An isoleucine in a loop of the target, a purine nucleoside phosphoramidase from Streptomycetaceae, lay at the centre of the binding site, where helices 1 and 3 of an 86-residue minibinder closed around it. All structures and effects described here were predicted by computation and assessed at the interface, and none was measured.

Target sequence: MAGEPQADCLFCKMVTKEIPATVVRETETTLAFRDINPQAPTHVLVIPKAHHPNAAALAAAEPQLMADILREAGEVAAGDGIDGTGYRVVFNTGAGAGQTVFHVHAHVLGGRGLNWPPG

Starting binder sequence: SPMSRAFVELYAALQRLFKSIRENGPSFEAIRELLADASRKLSAREARLFKQLVFLGLDSGDFSSGDRARIMRMADDFEETVRRQQ

Structure prediction before any mutation:
């Protein structure tokens, strides 16, 4: 069923605290935590607690939860002091875009200059 | 139920390994040693989740395509090794 926890999902296990994460923010419906291999001074993943595979699926199933993810990305940026200098929010969808965990996550990146090309 | 103590310790070791790779470049010996240690300590289920942690850390532009592919193969072999032990 859409939104249900998946037993072998890394991020679902982080939501239940079975796998540790460096949490920076948590709400009733979202979790934000530092990436294991940060590529910028701020590199935080913002996820819904409900399991959805990608951004398009989340937006279709729970549009308010997608909006909540984007709001929380802004709060992460403010908490790290980068809301004024700027940050990038990235959703990777599919292996060709670098998605390796199929529980939707927004990358919040900042604290340095961010260039083109993005990857 | 929470992951084993071994999983938690290996997760911390993986974070330190990625930090070292960012600073010094990849060390395939260090990666092999971490995965070998993990294969001795993790259940099949934990190995599947640990592989996802390795893959998450590969999600950067700093790895050449050859290095990324090699590390992915090493992680796949690690999971297969643990699965065969079941």
């Amino acid at each position: 069923m859409a939104g249900e926890p998946q037993a072998d999902c890394l991020f679902c296990k982080m939501v239940t605290k079975e796998i540790p994460a460096t949490v920076v923010r948590e709400t009733e419906t979202t979790l934000a935590f530092r990436d294991i291999n940060p590529q910028a001074p701020t590199h935080v993943l913002v996820i819904p607690k409900a399991h959805h595979p990608n951004a398009a699926a989340l937006a279709a199933a729970e549009p308010q939860l997608m909006a909540d993810i984007l709001r929380e990305a802004g709060e992460v940026a403010a908490g790290d002091g980068i809301d004024g200098t700027g940050y990038r929010v990235v959703f990777n969808t599919g292996a060709g875009a670098g998605q390796t965990v199929f529980h939707v996550h927004a990358h919040v990146l900042g604290g340095r200059g961010l260039n083109w090309p993005p990857g | 139920s929470p992951m084993s103590r071994a999983f938690v310790e290996l997760y911390a070791a993986l974070q330190r390994l990625f930090k070292s790779i960012r600073e010094n470049g990849p060390s395939f010996e260090a990666i092999r040693e971490l995965l070998a240690d993990a294969s001795r300590k993790l259940s099949a289920r934990e190995a599947r989740l640990f592989k996802q942690l390795v893959f998450l850390g590969l999600d950067s532009g700093d790895f050449s395509s050859g290095d990324r592919a090699r590390i992915m193969r090493m992680a796949d072999d690690f999971e297969e090794t643990v699965r065969r032990q079941q």

That isoleucine, I36, was surrounded by binder residues Y11, L14, Q15, F18, L53 and L56. Each design was made from the running best, initially the starting binder, and compared with it.

## Design 1: S1Y

S1Y, at the binder's N-terminus, left predicted binding essentially unchanged. The backbone of S1 had hydrogen-bonded to target E18, whereas the tyrosine only grazed that residue, suggesting that the bond mattered little. The replacement was not kept.

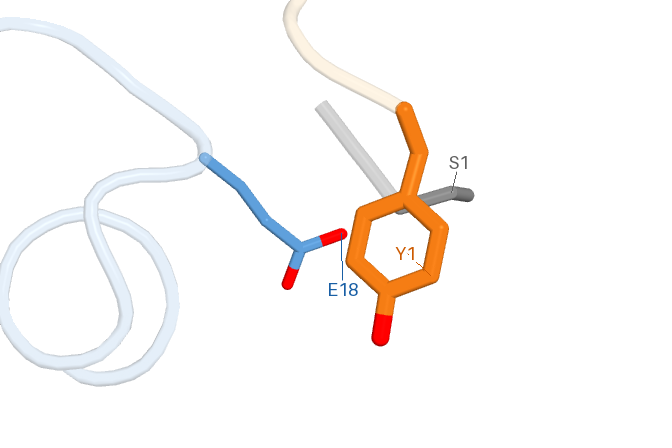
S1Y near target E18, with the old side chain in gray, the new one in orange and the target in blue. Only one of the repeated predictions is pictured each time, with dashes for its possible hydrogen bonds; the text goes by what most predictions agree on, which may be fewer bonds.

## Design 2: L49V

With L49V in helix 3, predicted affinity stayed about the same. The smaller valine still reached target K13 and I19. Binder F7 lost contact with target I19, and binder Y11 lost its hydrogen bond to the target P20 backbone, without evident cost. The starting binder remained the running best.

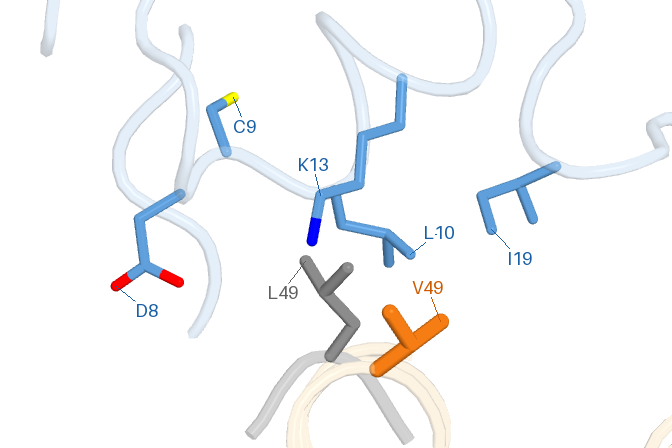
L49V with target D8, C9, L10, K13 and I19.

## Design 3: Q52W and G57H

Together, Q52W and G57H in helix 3 greatly reduced predicted binding. Q52 had hydrogen-bonded to the target backbone at D8 and L10; tryptophan kept only the D8 bond and lay against target F102. H57 retained the backbone bond to target N37 but placed a side chain against I36 and N37, which both lost contact with binder F18. The added bulk may have crowded helix 1 away, although neither replacement was tested alone. Both were discarded.

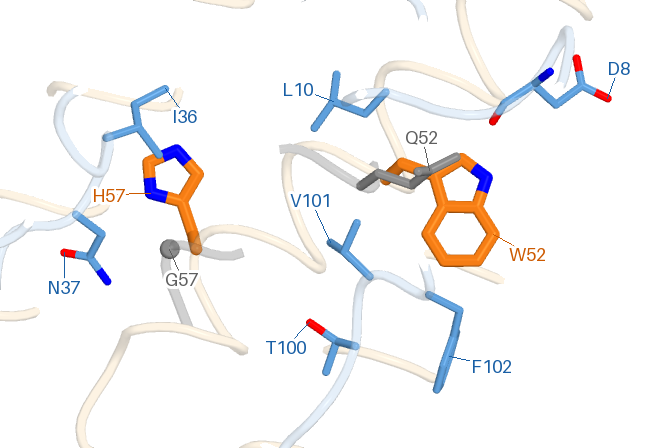
Q52W and G57H with target D8, L10, I36, N37 and F102.

## Design 4: L49D

L49D increased predicted affinity. Aspartate preserved the leucine's contacts with target K13 and I19 and added a salt bridge to K13, which probably outweighed the nearby negative charge of target E18. Binder M3 also shifted from target I19 to P20. This design became the running best.

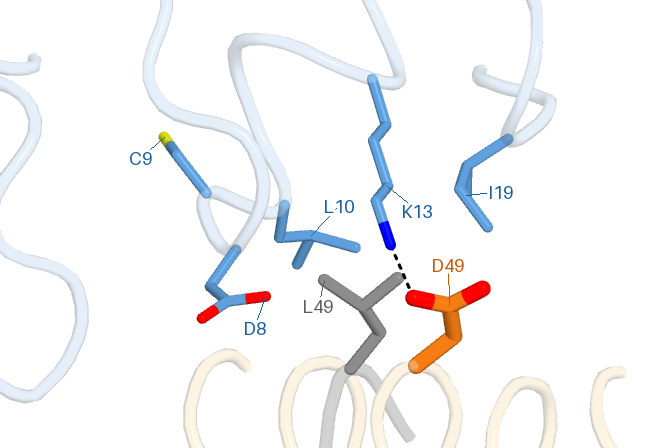
L49D with target D8, C9, L10, K13 and I19.

## Design 5: R22W and R48K

Computed binding went down sharply with R22W in helix 1 and R48K in helix 3. R22 had hydrogen-bonded to target N37 and the P38 backbone, and tryptophan exchanged these bonds for contact with target Q39. K48 conserved the salt bridge to target D8, though with less packing than arginine, so position 22 seemed the likelier cause. Neither replacement was kept.

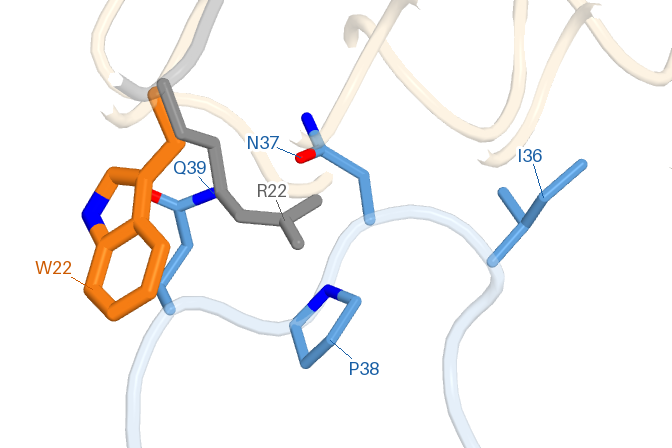
R22W with target I36, N37, P38 and Q39.

## Design 6: R22W

R22W alone greatly reduced predicted binding, showing that the loss did not require R48K. Tryptophan again rested against target Q39 and gave up the bonds to N37 and P38. Arginine's flexible reach and hydrogen-bond donors appeared to suit this polar loop better than a rigid ring. The running best remained design 4.

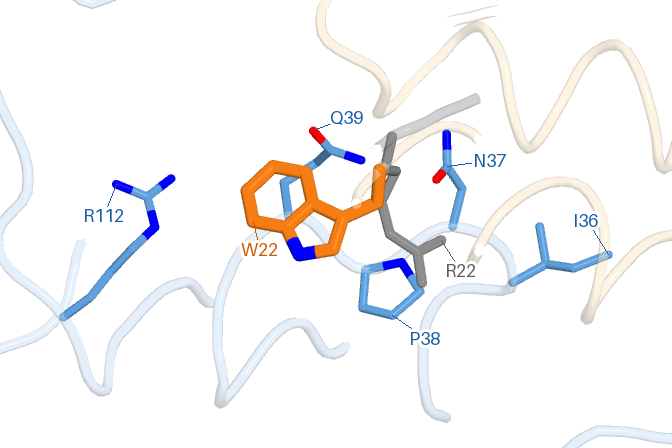
R22W with target I36, N37, P38, Q39 and R112.

## Design 7: M3I and Q15K

Combining M3I in the N-terminal loop with Q15K in helix 1 improved predicted binding. I3 contacted target P20 as methionine had, while K15 settled against target I36, which glutamine had only brushed in the running best. Lysine's long hydrocarbon stem can cover a nonpolar side chain, but the gain could not be assigned to either replacement. Both were carried forward.

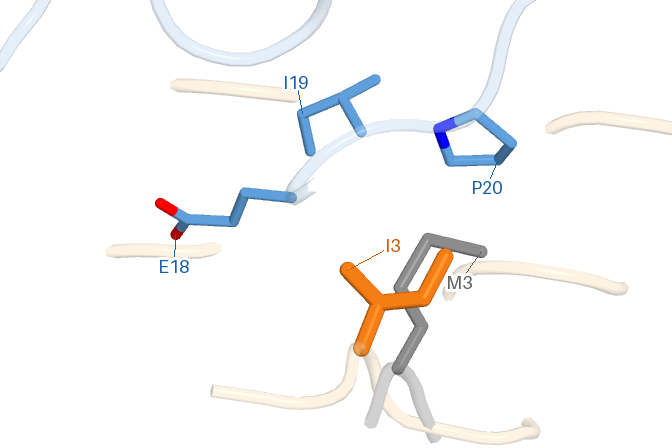
M3I with target E18, I19 and P20.

## Design 8: G57E and R68G

Predicted affinity decreased steeply after G57E in helix 3 and R68G in helix 4. R68 had made only marginal contact with target G98 and T100, and glycine made no stable contact. E57 pressed against target I36, while binder F18 lost I36 and N37 and binder R22 lost its bond to the target P38 backbone. F18 had lost the same contacts in design 3, suggesting that a large side chain at position 57 competes with helix 1 for space. The pair was dropped.

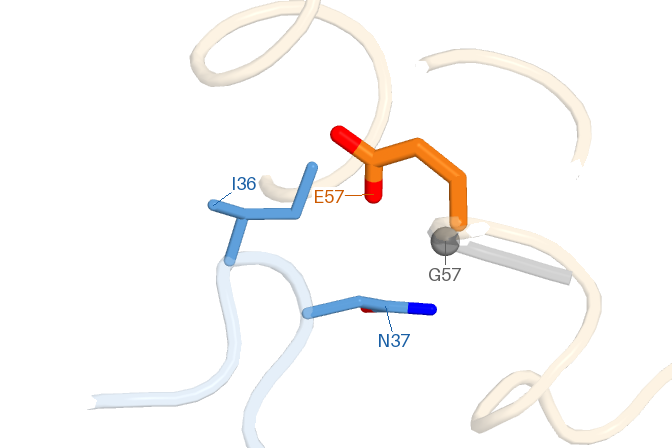
G57E with target I36 and N37.

## Design 9: D49F and D59E

Computed binding went up with D49F and D59E, both in helix 3. Phenylalanine gave up the salt bridge but spread across target D8, C9 and L10 as well as K13 and I19, and it removed a negative charge near target E18. Position 49 thus seemed able to use either charge pairing or broad packing.

E59 kept the aspartate's hydrogen bonds to target T100, H105 and H107, reached N92 with its side chain rather than its backbone, and added packing against G98 and H107, although a bond to the V101 backbone was lost. Either replacement could have produced the gain, and both entered the running best.

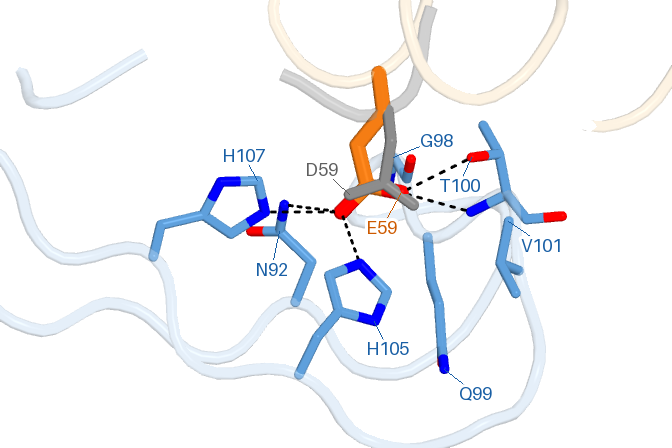
D59E with target N92, G98, Q99, T100, V101, H105 and H107.

## Design 10: S1K

S1K made no appreciable difference to predicted binding. Serine and lysine alike only skimmed target E18, consistent with a terminus at the fringe of the interface. S1 was retained.

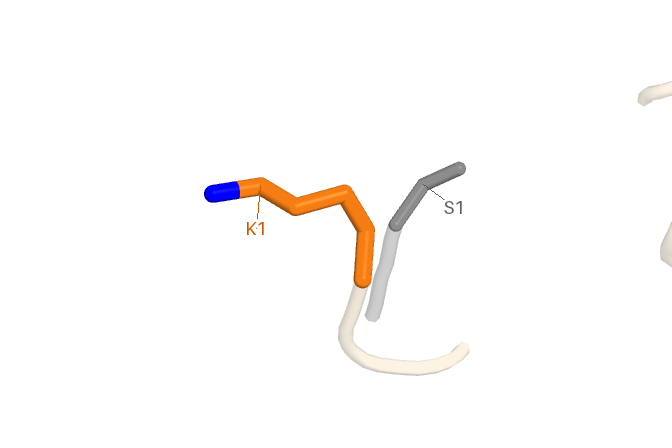
S1K, with no target residue close enough to be drawn.

## Design 11: L14Y and K15T

The helix 1 pair L14Y and K15T reduced predicted binding. Tyrosine still met target I36, but the short threonine hardly reached it, and binder F18 and L53 both lost contact with it. A looser enclosure of I36 was a plausible cause, though the two replacements were not separated. Neither was adopted.

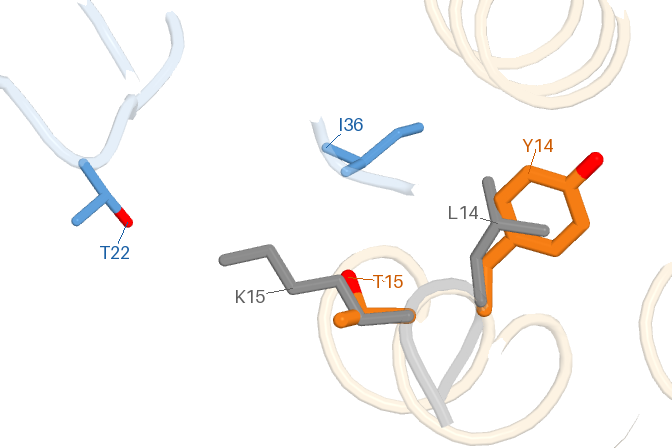
L14Y and K15T with target T22 and I36.

## Design 12: E59L

Predicted affinity decreased with E59L. Leucine still touched target G98 and T100 but could not reproduce the glutamate's hydrogen bonds to N92, T100, H105 and H107. This pocket apparently needed a polar partner, and E59 stayed.

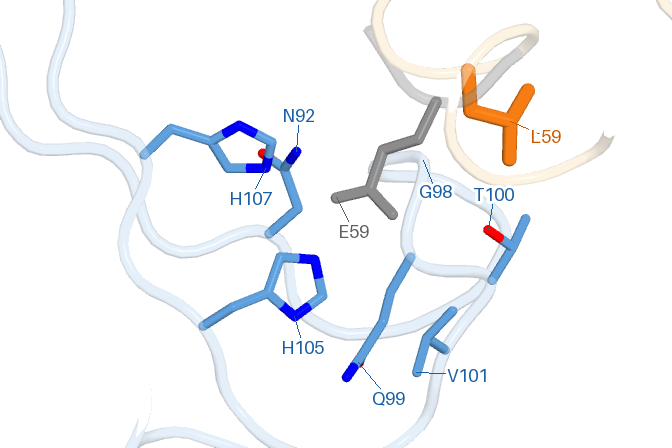
E59L with target N92, G98, T100, H105 and H107.

## Design 13: R22F and E59Q

When R22F was paired with E59Q, computed binding went down. Phenylalanine, like tryptophan before it, contacted target Q39 and lost the bonds to N37 and P38. Glutamine kept hydrogen bonds to target N92, H105 and H107 but lacked those to T100, along with the negative charge. Both changes may have contributed, and neither was carried forward.

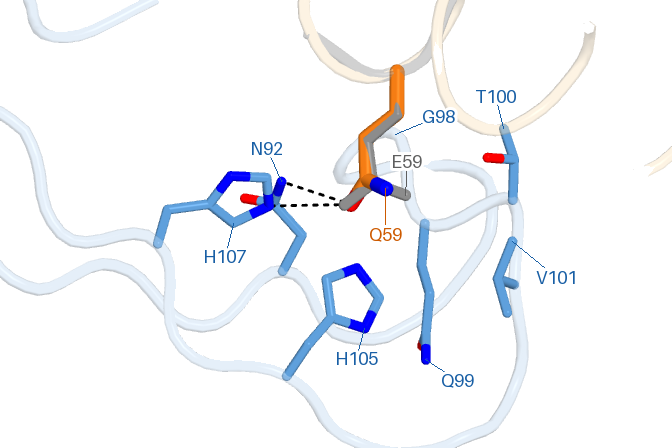
E59Q with target N92, G98, T100, H105 and H107.

## Design 14: F55L

Predicted binding was effectively unchanged by F55L in helix 3. Leucine maintained both the packing and the backbone hydrogen bond with target T100, so the aromatic ring appeared dispensable. The running best kept F55.

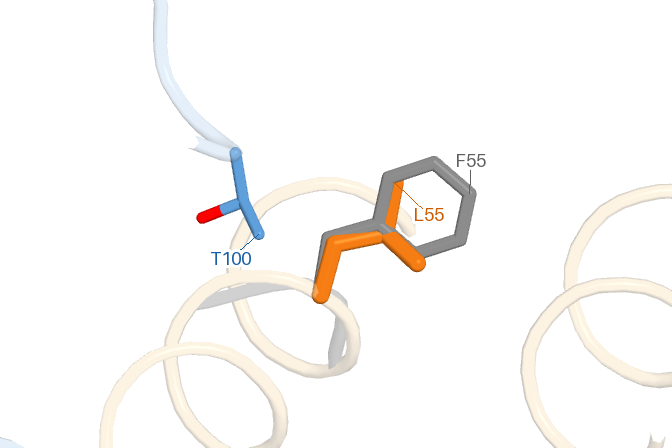
F55L with target T100.

## Design 15: F55L and S60E

F55L combined with S60E, also in helix 3, left predicted affinity about level. L55 behaved as before. S60 had hydrogen-bonded to target D35 and, through its backbone, to Q39; glutamate instead bonded to target N92 and lay against H43 and H107. The exchange seemed roughly even, and the pair was not kept.

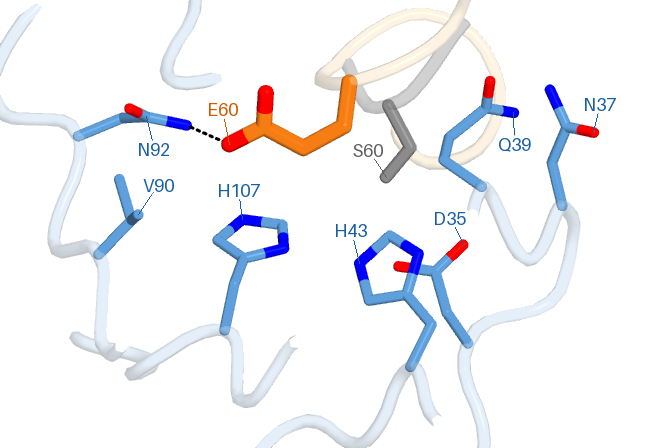
S60E with target D35, Q39, H43, N92 and H107.

## Design 16: L53K and F63I

L53K in helix 3 and F63I in the following loop reduced predicted binding. Lysine kept the contacts with target L10 and I36 and formed a hydrogen bond to the P20 backbone, but binder Y11 lost its own bond there and binder L56 lost target I36. F63 had only grazed target N37, and isoleucine had no lasting contact. A charge among nonpolar residues may have been costly, although L53K was not tested alone. Both were discarded.

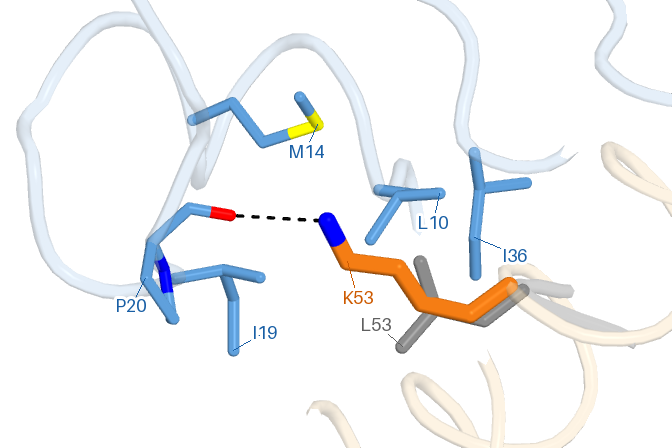
L53K with target L10, M14, I19, P20 and I36.

## The final binder

Design 9 was the best overall, with a confidently modelled interface and greatly improved predicted binding relative to the start. Its net replacements were M3I, Q15K, L49F and D59E.

Final binder sequence: SPISRAFVELYAALKRLFKSIRENGPSFEAIRELLADASRKLSAREARFFKQLVFLGLESGDFSSGDRARIMRMADDFEETVRRQQ

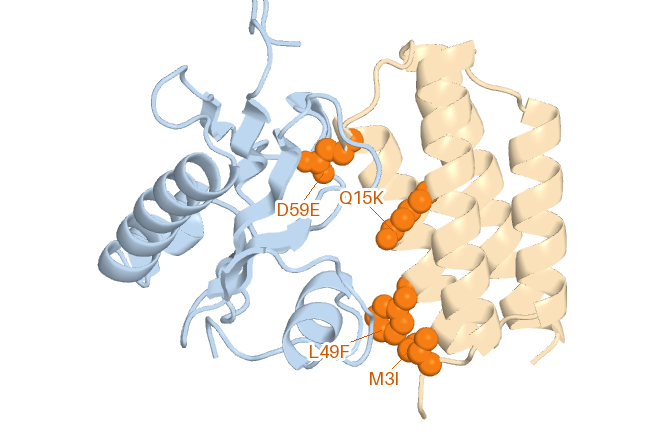
The final complex, with the target in pale blue, the binder in pale orange and side chains that differ from the start as orange spheres.

The predictions favored a close, largely nonpolar enclosure of target I36 by binder Y11, L14, F18, L53, L56 and the stem of K15, with glycine at position 57 apparently leaving room for F18. Polar anchors flanked this core: arginine at binder position 22 for target N37 and P38, and glutamate at position 59 for target N92, T100, H105 and H107. Toward the target's N-terminus, the best design used Q52 to bond with the backbone and a broad phenylalanine at position 49, where aspartate had also outperformed leucine.

Binder positions 1, 55 and 60 tolerated the replacements tried. The predictions disfavored an aromatic ring at position 22 and a nonpolar side chain at 59. On the weaker evidence of paired replacements, they also argued against bulk at 52 or 57, a charge at 53, and changes at 14 and 15 that loosened the packing around target I36.